Scientist: The target is a winged helix-turn-helix domain-containing protein from Micrococcaceae: MSNILMNRTRSQIVRFLLKNGPSTCGEIGAELQASTSTIRRQLNFLGNAGLVQRASNQFTASPENVQRQTDDFAATFHCPVMQQDGLAPMN

The starting nanobody, numbered sequentially along its chain, is: QVQLVESGGGLVQAGDSLRLSCAASGRTVSFIYMGWFRQAPGKERERVASIDVSGGITDYADSVKGRFTISRDNAKRTLYLQMNTLKPEDTAVYYCAAPAGLGGPYWGQGTQVTVSS

Co-folded model of the target and the binder:
């Protein structure tokens, strides 16, 4: 199963929200130079995955849940072959 | 602001070679790992190869082992993927990515590689 942050636009959205706090689709769209319909669709994916929450017309990202998803993605970069040589993965 | 930009894709014949590049700008000197991913039509994005900051720790998907080589040039802030003996099944959009300690991963826009039989 693919990580929800294996997508450029979704990664850009969560980064924007963590930096700027509660924001509207319009504000996100202006920053990313994307239509509000495109941003709304991606926010729905993020909301279903628990990374973003909507209150009225504003959206916020969960720092804890974004970090968990980012850590899961980062773990895919560790090389198990290096442990065969007695070297630990770097992290 | 961190940016990753891929280049070097194109249309080639089976058996040909291509080299992809990913130029990193911004605060990219602290990335411990970088990687190449690809997404074929109708399939999920998959990891192709990864490399650490030193260049000494690499990993490859089984489907590309022996044919693809990941490398990086820290002076140029550039990640490379040398793709040899290309097959039609390698046809995909190829993405450069780096995990981040904060704020989610960084991704490039992708570069298309098409291998005709």
């Amino acid at each position: 199963m693919s990580n929800i942050l294996m997508n450029r636009t979704r990664s850009q959205i969560v980064r924007f929200l963590l930096k700027n706090g509660p924001s509207t689709c319009g504000e996100i769209g202006a920053e990313l130079q994307a239509s509000t319909s495109t941003i709304r669709r991606q926010l729905n994916f993020l909301g279903n995955a628990g990374l973003v929450q909507r209150a009225s017309n504003q959206f916020t990202a969960s720092p804890e849940n974004v970090q968990r998803q980012t850590d899961d993605f980062a773990a895919t970069f560790h090389c198990p072959v290096m442990q065969q040589d007695g070297l630990a993965p770097m992290n | 602001q961190v940016q990753l930009v891929e280049s070097g894709g194109g249309l080639v014949q089976a058996g040909d070679s291509l080299r992809l590049s990913c130029a990193a700008s911004g605060r990219t000197v602290s990335f411990i790992y970088m990687g190449w991913f690809r997404q074929a039509p109708g399939k999920e994005r998959e990891r192709v190869a990864s490399i650490d900051v030193s260049g000494g720790i690499t990993d490859y998907a089984d489907s590309v082992k022996g044919r693809f080589t990941i490398s990086r040039d820290n002076a140029k802030r550039t990640l490379y993927l040398q793709m040899n003996t290309l097959k039609p099944e390698d046809t995909a959009v190829y993405y450069c990515a780096a995990p981040a300690g904060l704020g989610g991963p960084y991704w490039g826009q992708g570069t298309q590689v098409t291998v005709s039989s």

Colleague: Every structure and binding outcome here is a model's prediction, and none is an experimental measurement.

Scientist: The first round makes the mutation D52→M in the nanobody's CDR2. What happens?

Colleague: The calculation strongly disfavors it. The aspartate has no stable contact with the target, yet with methionine the model cannot place the nanobody with confidence. The contacts don't explain why, and the starting design remains the incumbent.

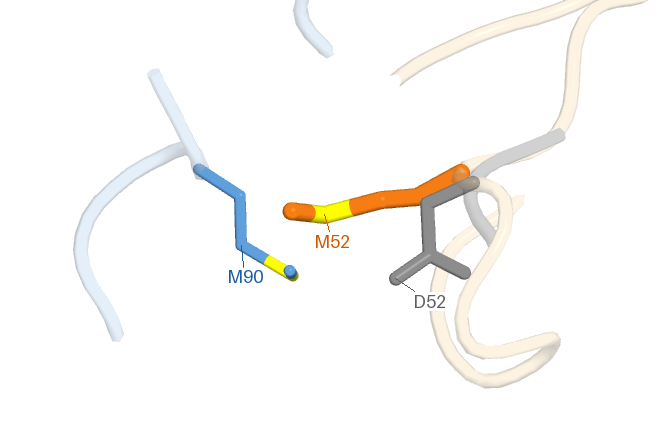
D52→M overlaid on the earlier design's pose near target M90, with the old side chain gray, the new one orange and target residues blue. Each close-up shows one of several predicted models, with close polar atoms joined by dashes; the text follows the consensus of the predictions, so the two can differ.

Scientist: What about T58→K, also in CDR2?

Colleague: Predicted binding is about the same. Neither threonine nor lysine keeps up any contact with the target, so the added charge probably has nothing to act on. The incumbent stays.

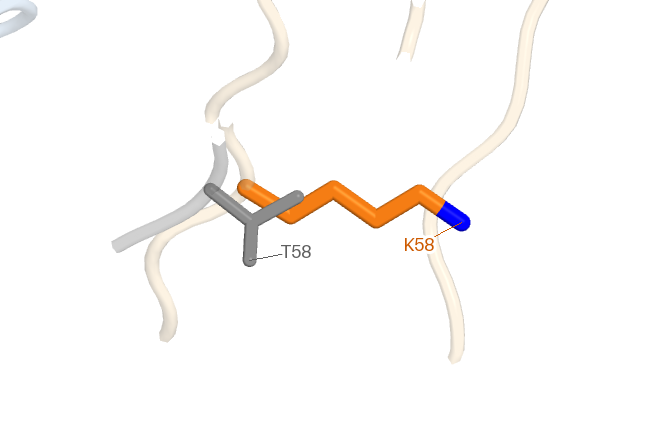
T58→K, with no target residue near enough to draw.

Scientist: And P99→I, in CDR3?

Colleague: Predicted binding is stronger, and this becomes the incumbent. Both proline and isoleucine rest against F73, A74 and F77 on a target helix. Since the partners are unchanged, the gain may come from a branched aliphatic side chain fitting this hydrophobic patch more closely, or from a less constrained backbone.

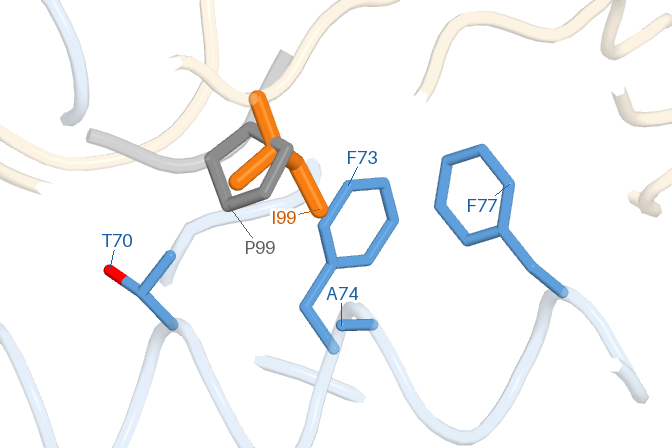
P99→I beside target T70, F73, A74 and F77.

Scientist: With I99 in place, how does D52→R fare in CDR2?

Colleague: The calculation favors it, so R52 is carried forward. Where aspartate had no lasting partner, arginine lies against V81 in a target loop, although the backbone hydrogen bond from nanobody G101 to target Q67 is lost. Length alone seems an unlikely explanation, given methionine's result on the starting design. Arginine's combination of a nonpolar stem and a polar tip may suit this loop.

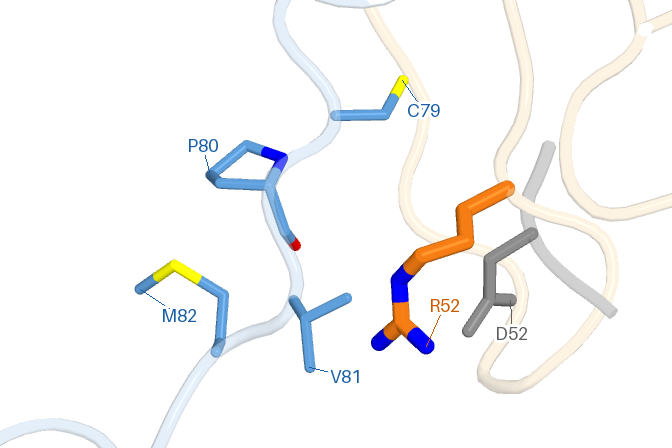
D52→R with target C79, P80, V81 and M82.

Scientist: What does P105→L do in CDR3?

Colleague: It makes the nanobody less likely to bind, by the model, and is dropped. Leucine keeps proline's contacts with target L5 and F73 and its backbone hydrogen bond to target R15. Next door, however, nanobody G104 loses its own backbone bond to R15, which suggests that leucine unsettles the loop.

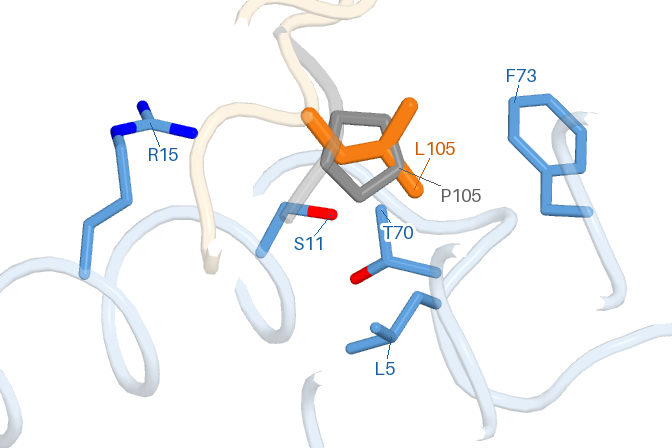
P105→L among target L5, S11, R15, T70 and F73.

Scientist: How about Y33→W, in CDR1?

Colleague: That is predicted to be harmful, so the incumbent stands. Tyrosine touches target A74, F77 and C79, whereas tryptophan keeps F77 and trades the others for H78. In the nanobody, G104 gains a backbone bond to target T70, but I57 and D59 lose hold of target C79 and H78, respectively. The larger ring may push CDR2 away from the target loop.

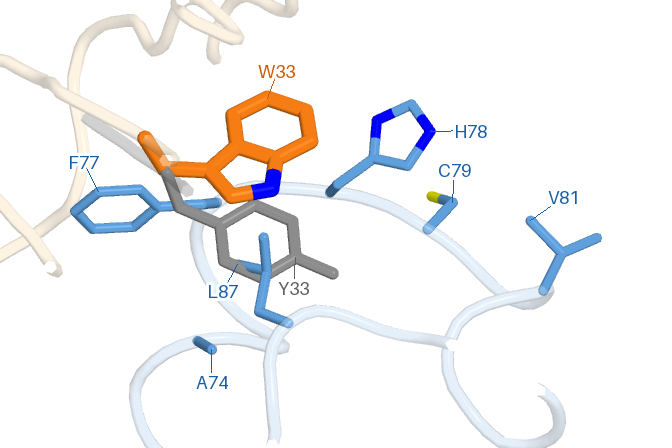
Y33→W with target A74, F77, H78, C79, V81 and L87.

Scientist: And Y33→L at the same position?

Colleague: The model rates it more likely to bind, and L33 joins I99 and R52 in the incumbent. Leucine keeps target A74 and F77 and reaches V81 in place of C79. Nanobody I57 leaves C79 too, but nanobody I32 now meets target D85 and L87, and nanobody Q1 hydrogen-bonds to target E31. A smaller hydrophobic side chain plausibly lets this stretch of the target close in around CDR1.

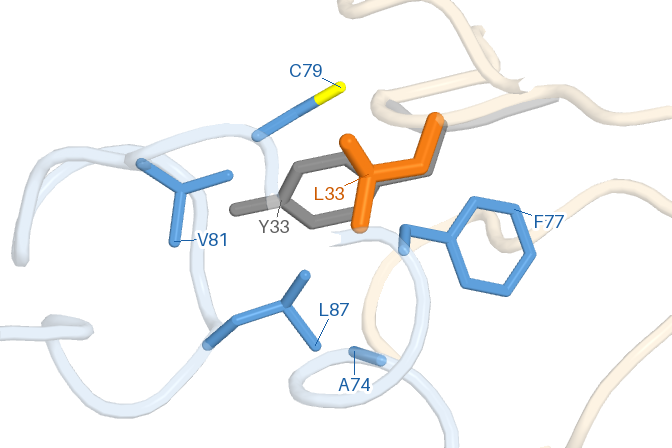
Y33→L with target A74, F77, C79, V81 and L87.

Scientist: Back in CDR3, what comes of I99→F?

Colleague: Predicted binding is much weaker, so isoleucine stays. In the incumbent it contacts target F73, A74, F77 and L87, while phenylalanine gives up F73 and L87 and picks up T70. Nanobody Y106 also loses its hydrogen bond to target R15. New contacts from nanobody R47 and R52 to target H78 and M82 do not compensate. I infer that a flat, bulky ring is the wrong shape for this patch.

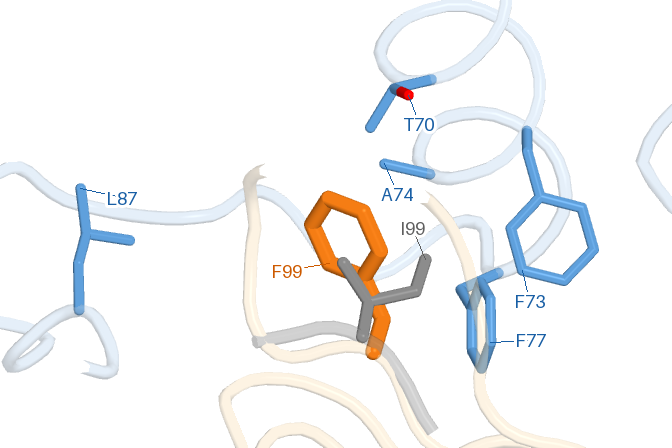
I99→F against target T70, F73, A74, F77 and L87.

Scientist: What is the prediction for P105→I in that loop?

Colleague: It comes out harmless but no better, and is not kept. Isoleucine retains proline's contacts and adds target S11 and T70. Nanobody L102 meets target V66 and Q67, and nanobody D59 hydrogen-bonds to target H78. Against that, the CDR3 glycines lose their backbone bonds to target Q67 and R15. Extra packing may offset the lost bonds, something leucine here apparently cannot supply.

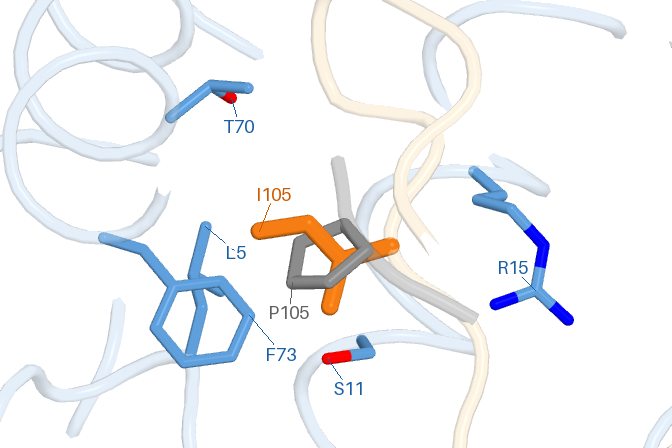
P105→I among target L5, S11, R15, T70 and F73.

Scientist: And G103→S, also in CDR3?

Colleague: The calculation is indifferent, so glycine remains. Its backbone bond to target R15 disappears, and serine only grazes that residue and others nearby, including L18 and V66. Nanobody G101 and Y106 lose their bonds to target Q67 and R15, while nanobody L102 finds target Q67 and L87, and D59 bonds to the target's H78. The loop seems to have comparable ways of settling.

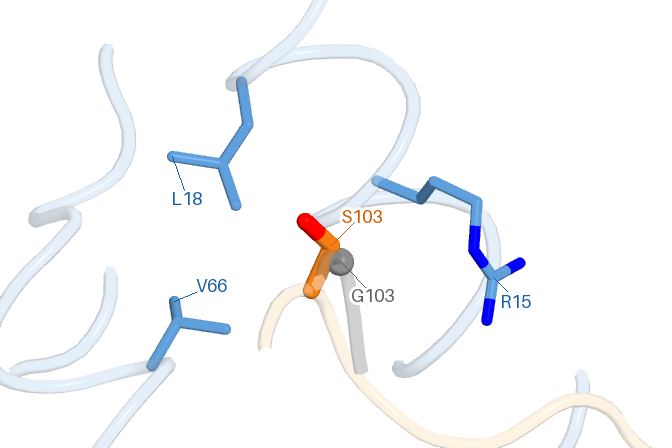
G103→S near target R15, L18 and V66.

Scientist: What about A97→W, at the base of CDR3?

Colleague: The nanobody is far less likely to bind, by the model, and the mutation is discarded. Alanine just brushes target F73, and with tryptophan no reliable arrangement of the complex emerges. There is probably no room for so large a ring beside the target's phenylalanines, though I have no dependable contacts to confirm that.

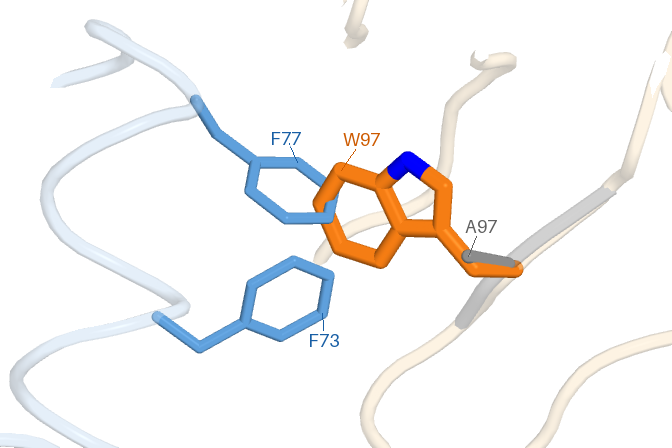
A97→W overlaid on the earlier design's pose, beside target F73 and F77.

Scientist: How does I51→W do in CDR2?

Colleague: Predicted binding hardly moves, and the incumbent is unchanged. Isoleucine only skims target C79, and tryptophan has no consistent partner, while nanobody R52 takes up contact with C79. This position appears to contribute little to the interface.

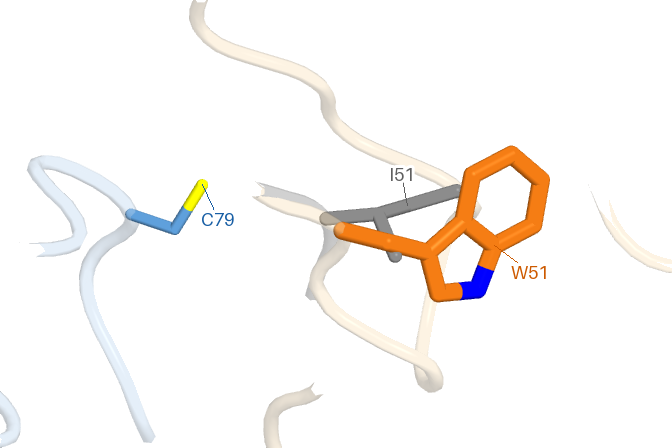
I51→W near target C79.

Scientist: And its CDR2 neighbor, S50→Y?

Colleague: That is predicted to be very harmful, so serine stays. Both residues touch target F77 and hydrogen-bond to its backbone. The losses are in CDR1, where nanobody I32 parts from target D85 and L87, and nanobody L33 from target V81. Tyrosine's bulk may displace that stretch of the target, so a mutation can keep its own contacts and still cost others theirs.

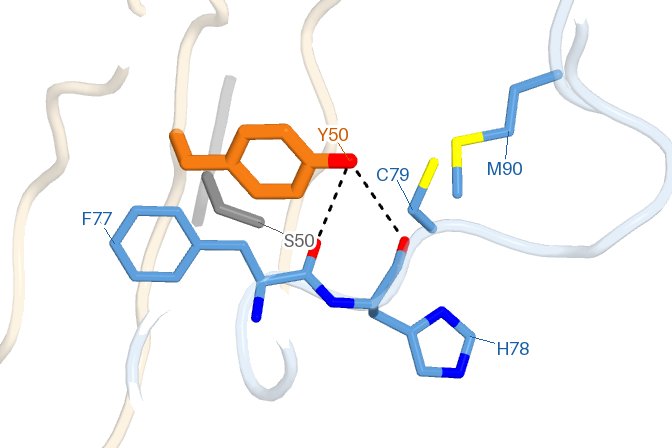
S50→Y with target F77, H78, C79 and M90.

Scientist: What follows from Y106→K in CDR3?

Colleague: Weaker predicted binding, so it is set aside. Tyrosine lies along target R15 and hydrogen-bonds to it. Lysine still touches R15, but loses the bond and brings a positive charge close to another, which likely causes repulsion. The bonds from nanobody Q1 and G101 to target E31 and Q67 go as well.

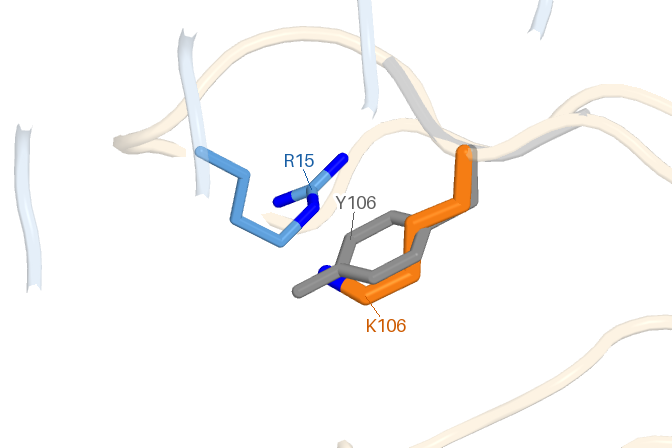
Y106→K next to target R15.

Scientist: Returning to CDR1, what about L33→G?

Colleague: The calculation disfavors it, and leucine is retained. Leucine's packing against target A74, F77 and V81 dwindles to glancing contact with F77 and C79. The nanobody's I32 and Q1 contacts that arrived with leucine vanish, despite gains from its R47 and S50 to target T76 and its R52 to target C79. Taken with tyrosine and tryptophan, this suggests that the site needs a medium-sized hydrophobic side chain.

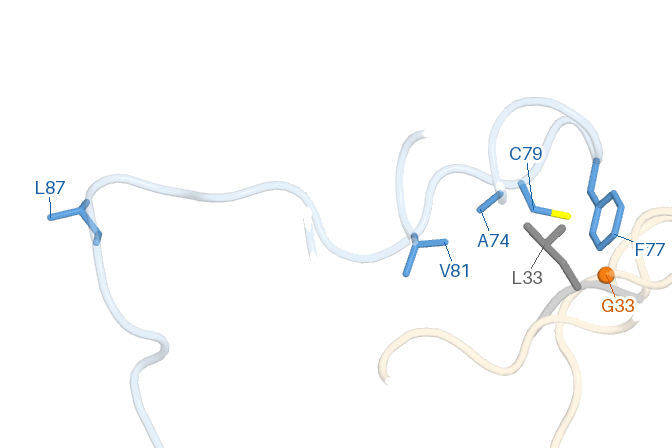
L33→G with target A74, F77, C79, V81 and L87.

Scientist: How is G104→S received in CDR3?

Colleague: It is predicted to be neutral and is not adopted. Serine keeps glycine's backbone bond to target R15, adds side-chain bonds to R15 and the backbone of target S11, and nestles against target S11 and V14. But nanobody G103 switches from R15 to target Q67 and T70, nanobody Y106 loses its R15 bond, and nanobody I99 leaves target L87. The new interactions seem only to replace old ones.

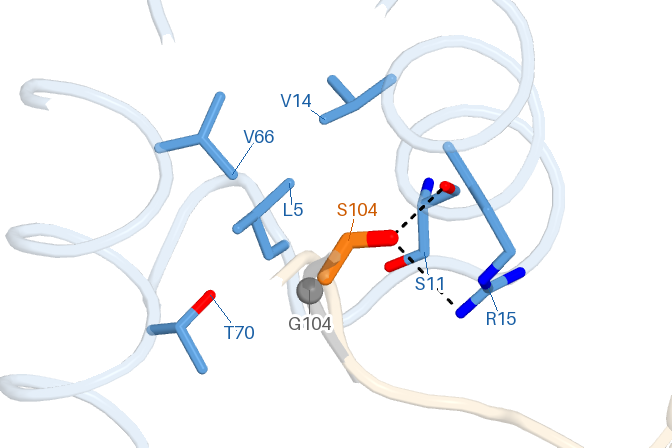
G104→S among target L5, S11, V14, R15, V66 and T70.

Scientist: And G103→L, just before it?

Colleague: The model finds it about as likely to bind as the incumbent, which stays. Leucine preserves glycine's backbone bond to target R15 and adds packing with target R15, L18 and K19. Nanobody Q1, G101 and Y106 lose their hydrogen bonds to the target, which may cancel the benefit.

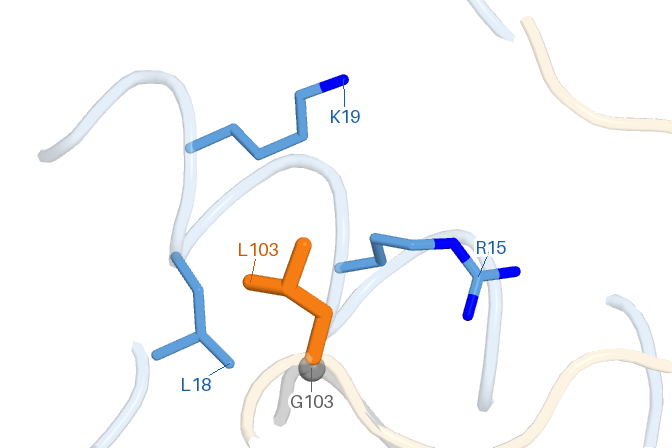
G103→L beside target R15, L18 and K19.

Scientist: What does D59→I do in CDR2?

Colleague: Predicted binding weakens, so aspartate is kept. Both side chains touch target H78, but isoleucine offers the histidine no polar partner. Nanobody G104 gains a backbone bond to target T70, while nanobody I32 and L33 lose target D85, L87 and V81. Those losses may account for the decline, though the contacts don't show how they arise.

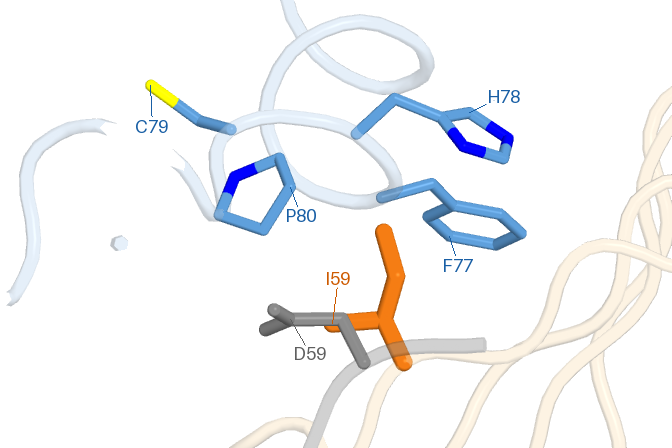
D59→I with target F77, H78, C79 and P80.

Scientist: Which design is best overall?

Colleague: The one carrying P99→I, D52→R and Y33→L. Its predicted binding is much stronger than the starting design's, and the model is confident about its interface. Its sequence is: QVQLVESGGGLVQAGDSLRLSCAASGRTVSFILMGWFRQAPGKERERVASIRVSGGITDYADSVKGRFTISRDNAKRTLYLQMNTLKPEDTAVYYCAAIAGLGGPYWGQGTQVTVSS

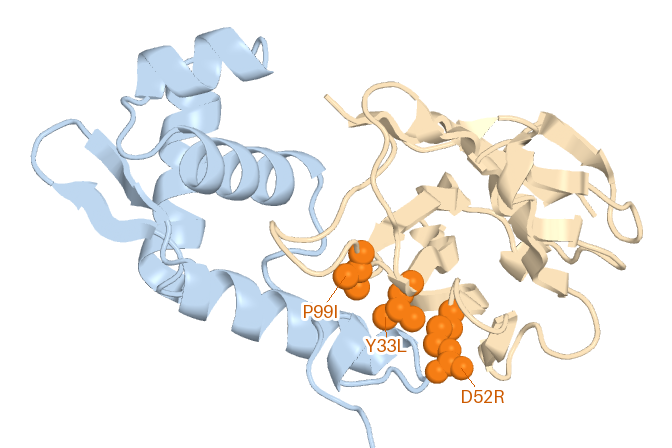
The whole final complex, with the target pale blue, the nanobody pale orange and side chains that differ from the start as orange spheres.

Scientist: So what does this target want from a binder?

Colleague: The predictions favor well-fitted hydrophobic cover for the target's F73, A74 and F77, extending to V81 and L87. Medium-sized aliphatic side chains at nanobody positions 33 and 99 supply it, supported by I32 and P105. The nanobody's framework takes part too, though no round varies it: F37 and W107 meet target M6 and F73, and W107 hydrogen-bonds to the target backbone at L5 and R8.

Polar groups appear to suit the borders of that patch. Nanobody R47, S50 and R52 hydrogen-bond to the target backbone at T76, F77 and P80, respectively, and aspartate is preferred to isoleucine at nanobody 59, beside target H78. Target R15 is held by the CDR3 backbone and the tyrosine at 106.

On the nanobody, the predictions argue against bulky rings at 33, 50, 97 and 99, glycine at 33, methionine at 52, leucine at 105, and a positive charge at 106 facing the target's R15. Positions 51, 58, 103 and 104 tolerate the substitutions tried without benefit. Added contacts tend to be favored only when the existing packing and hydrogen bonds largely survive.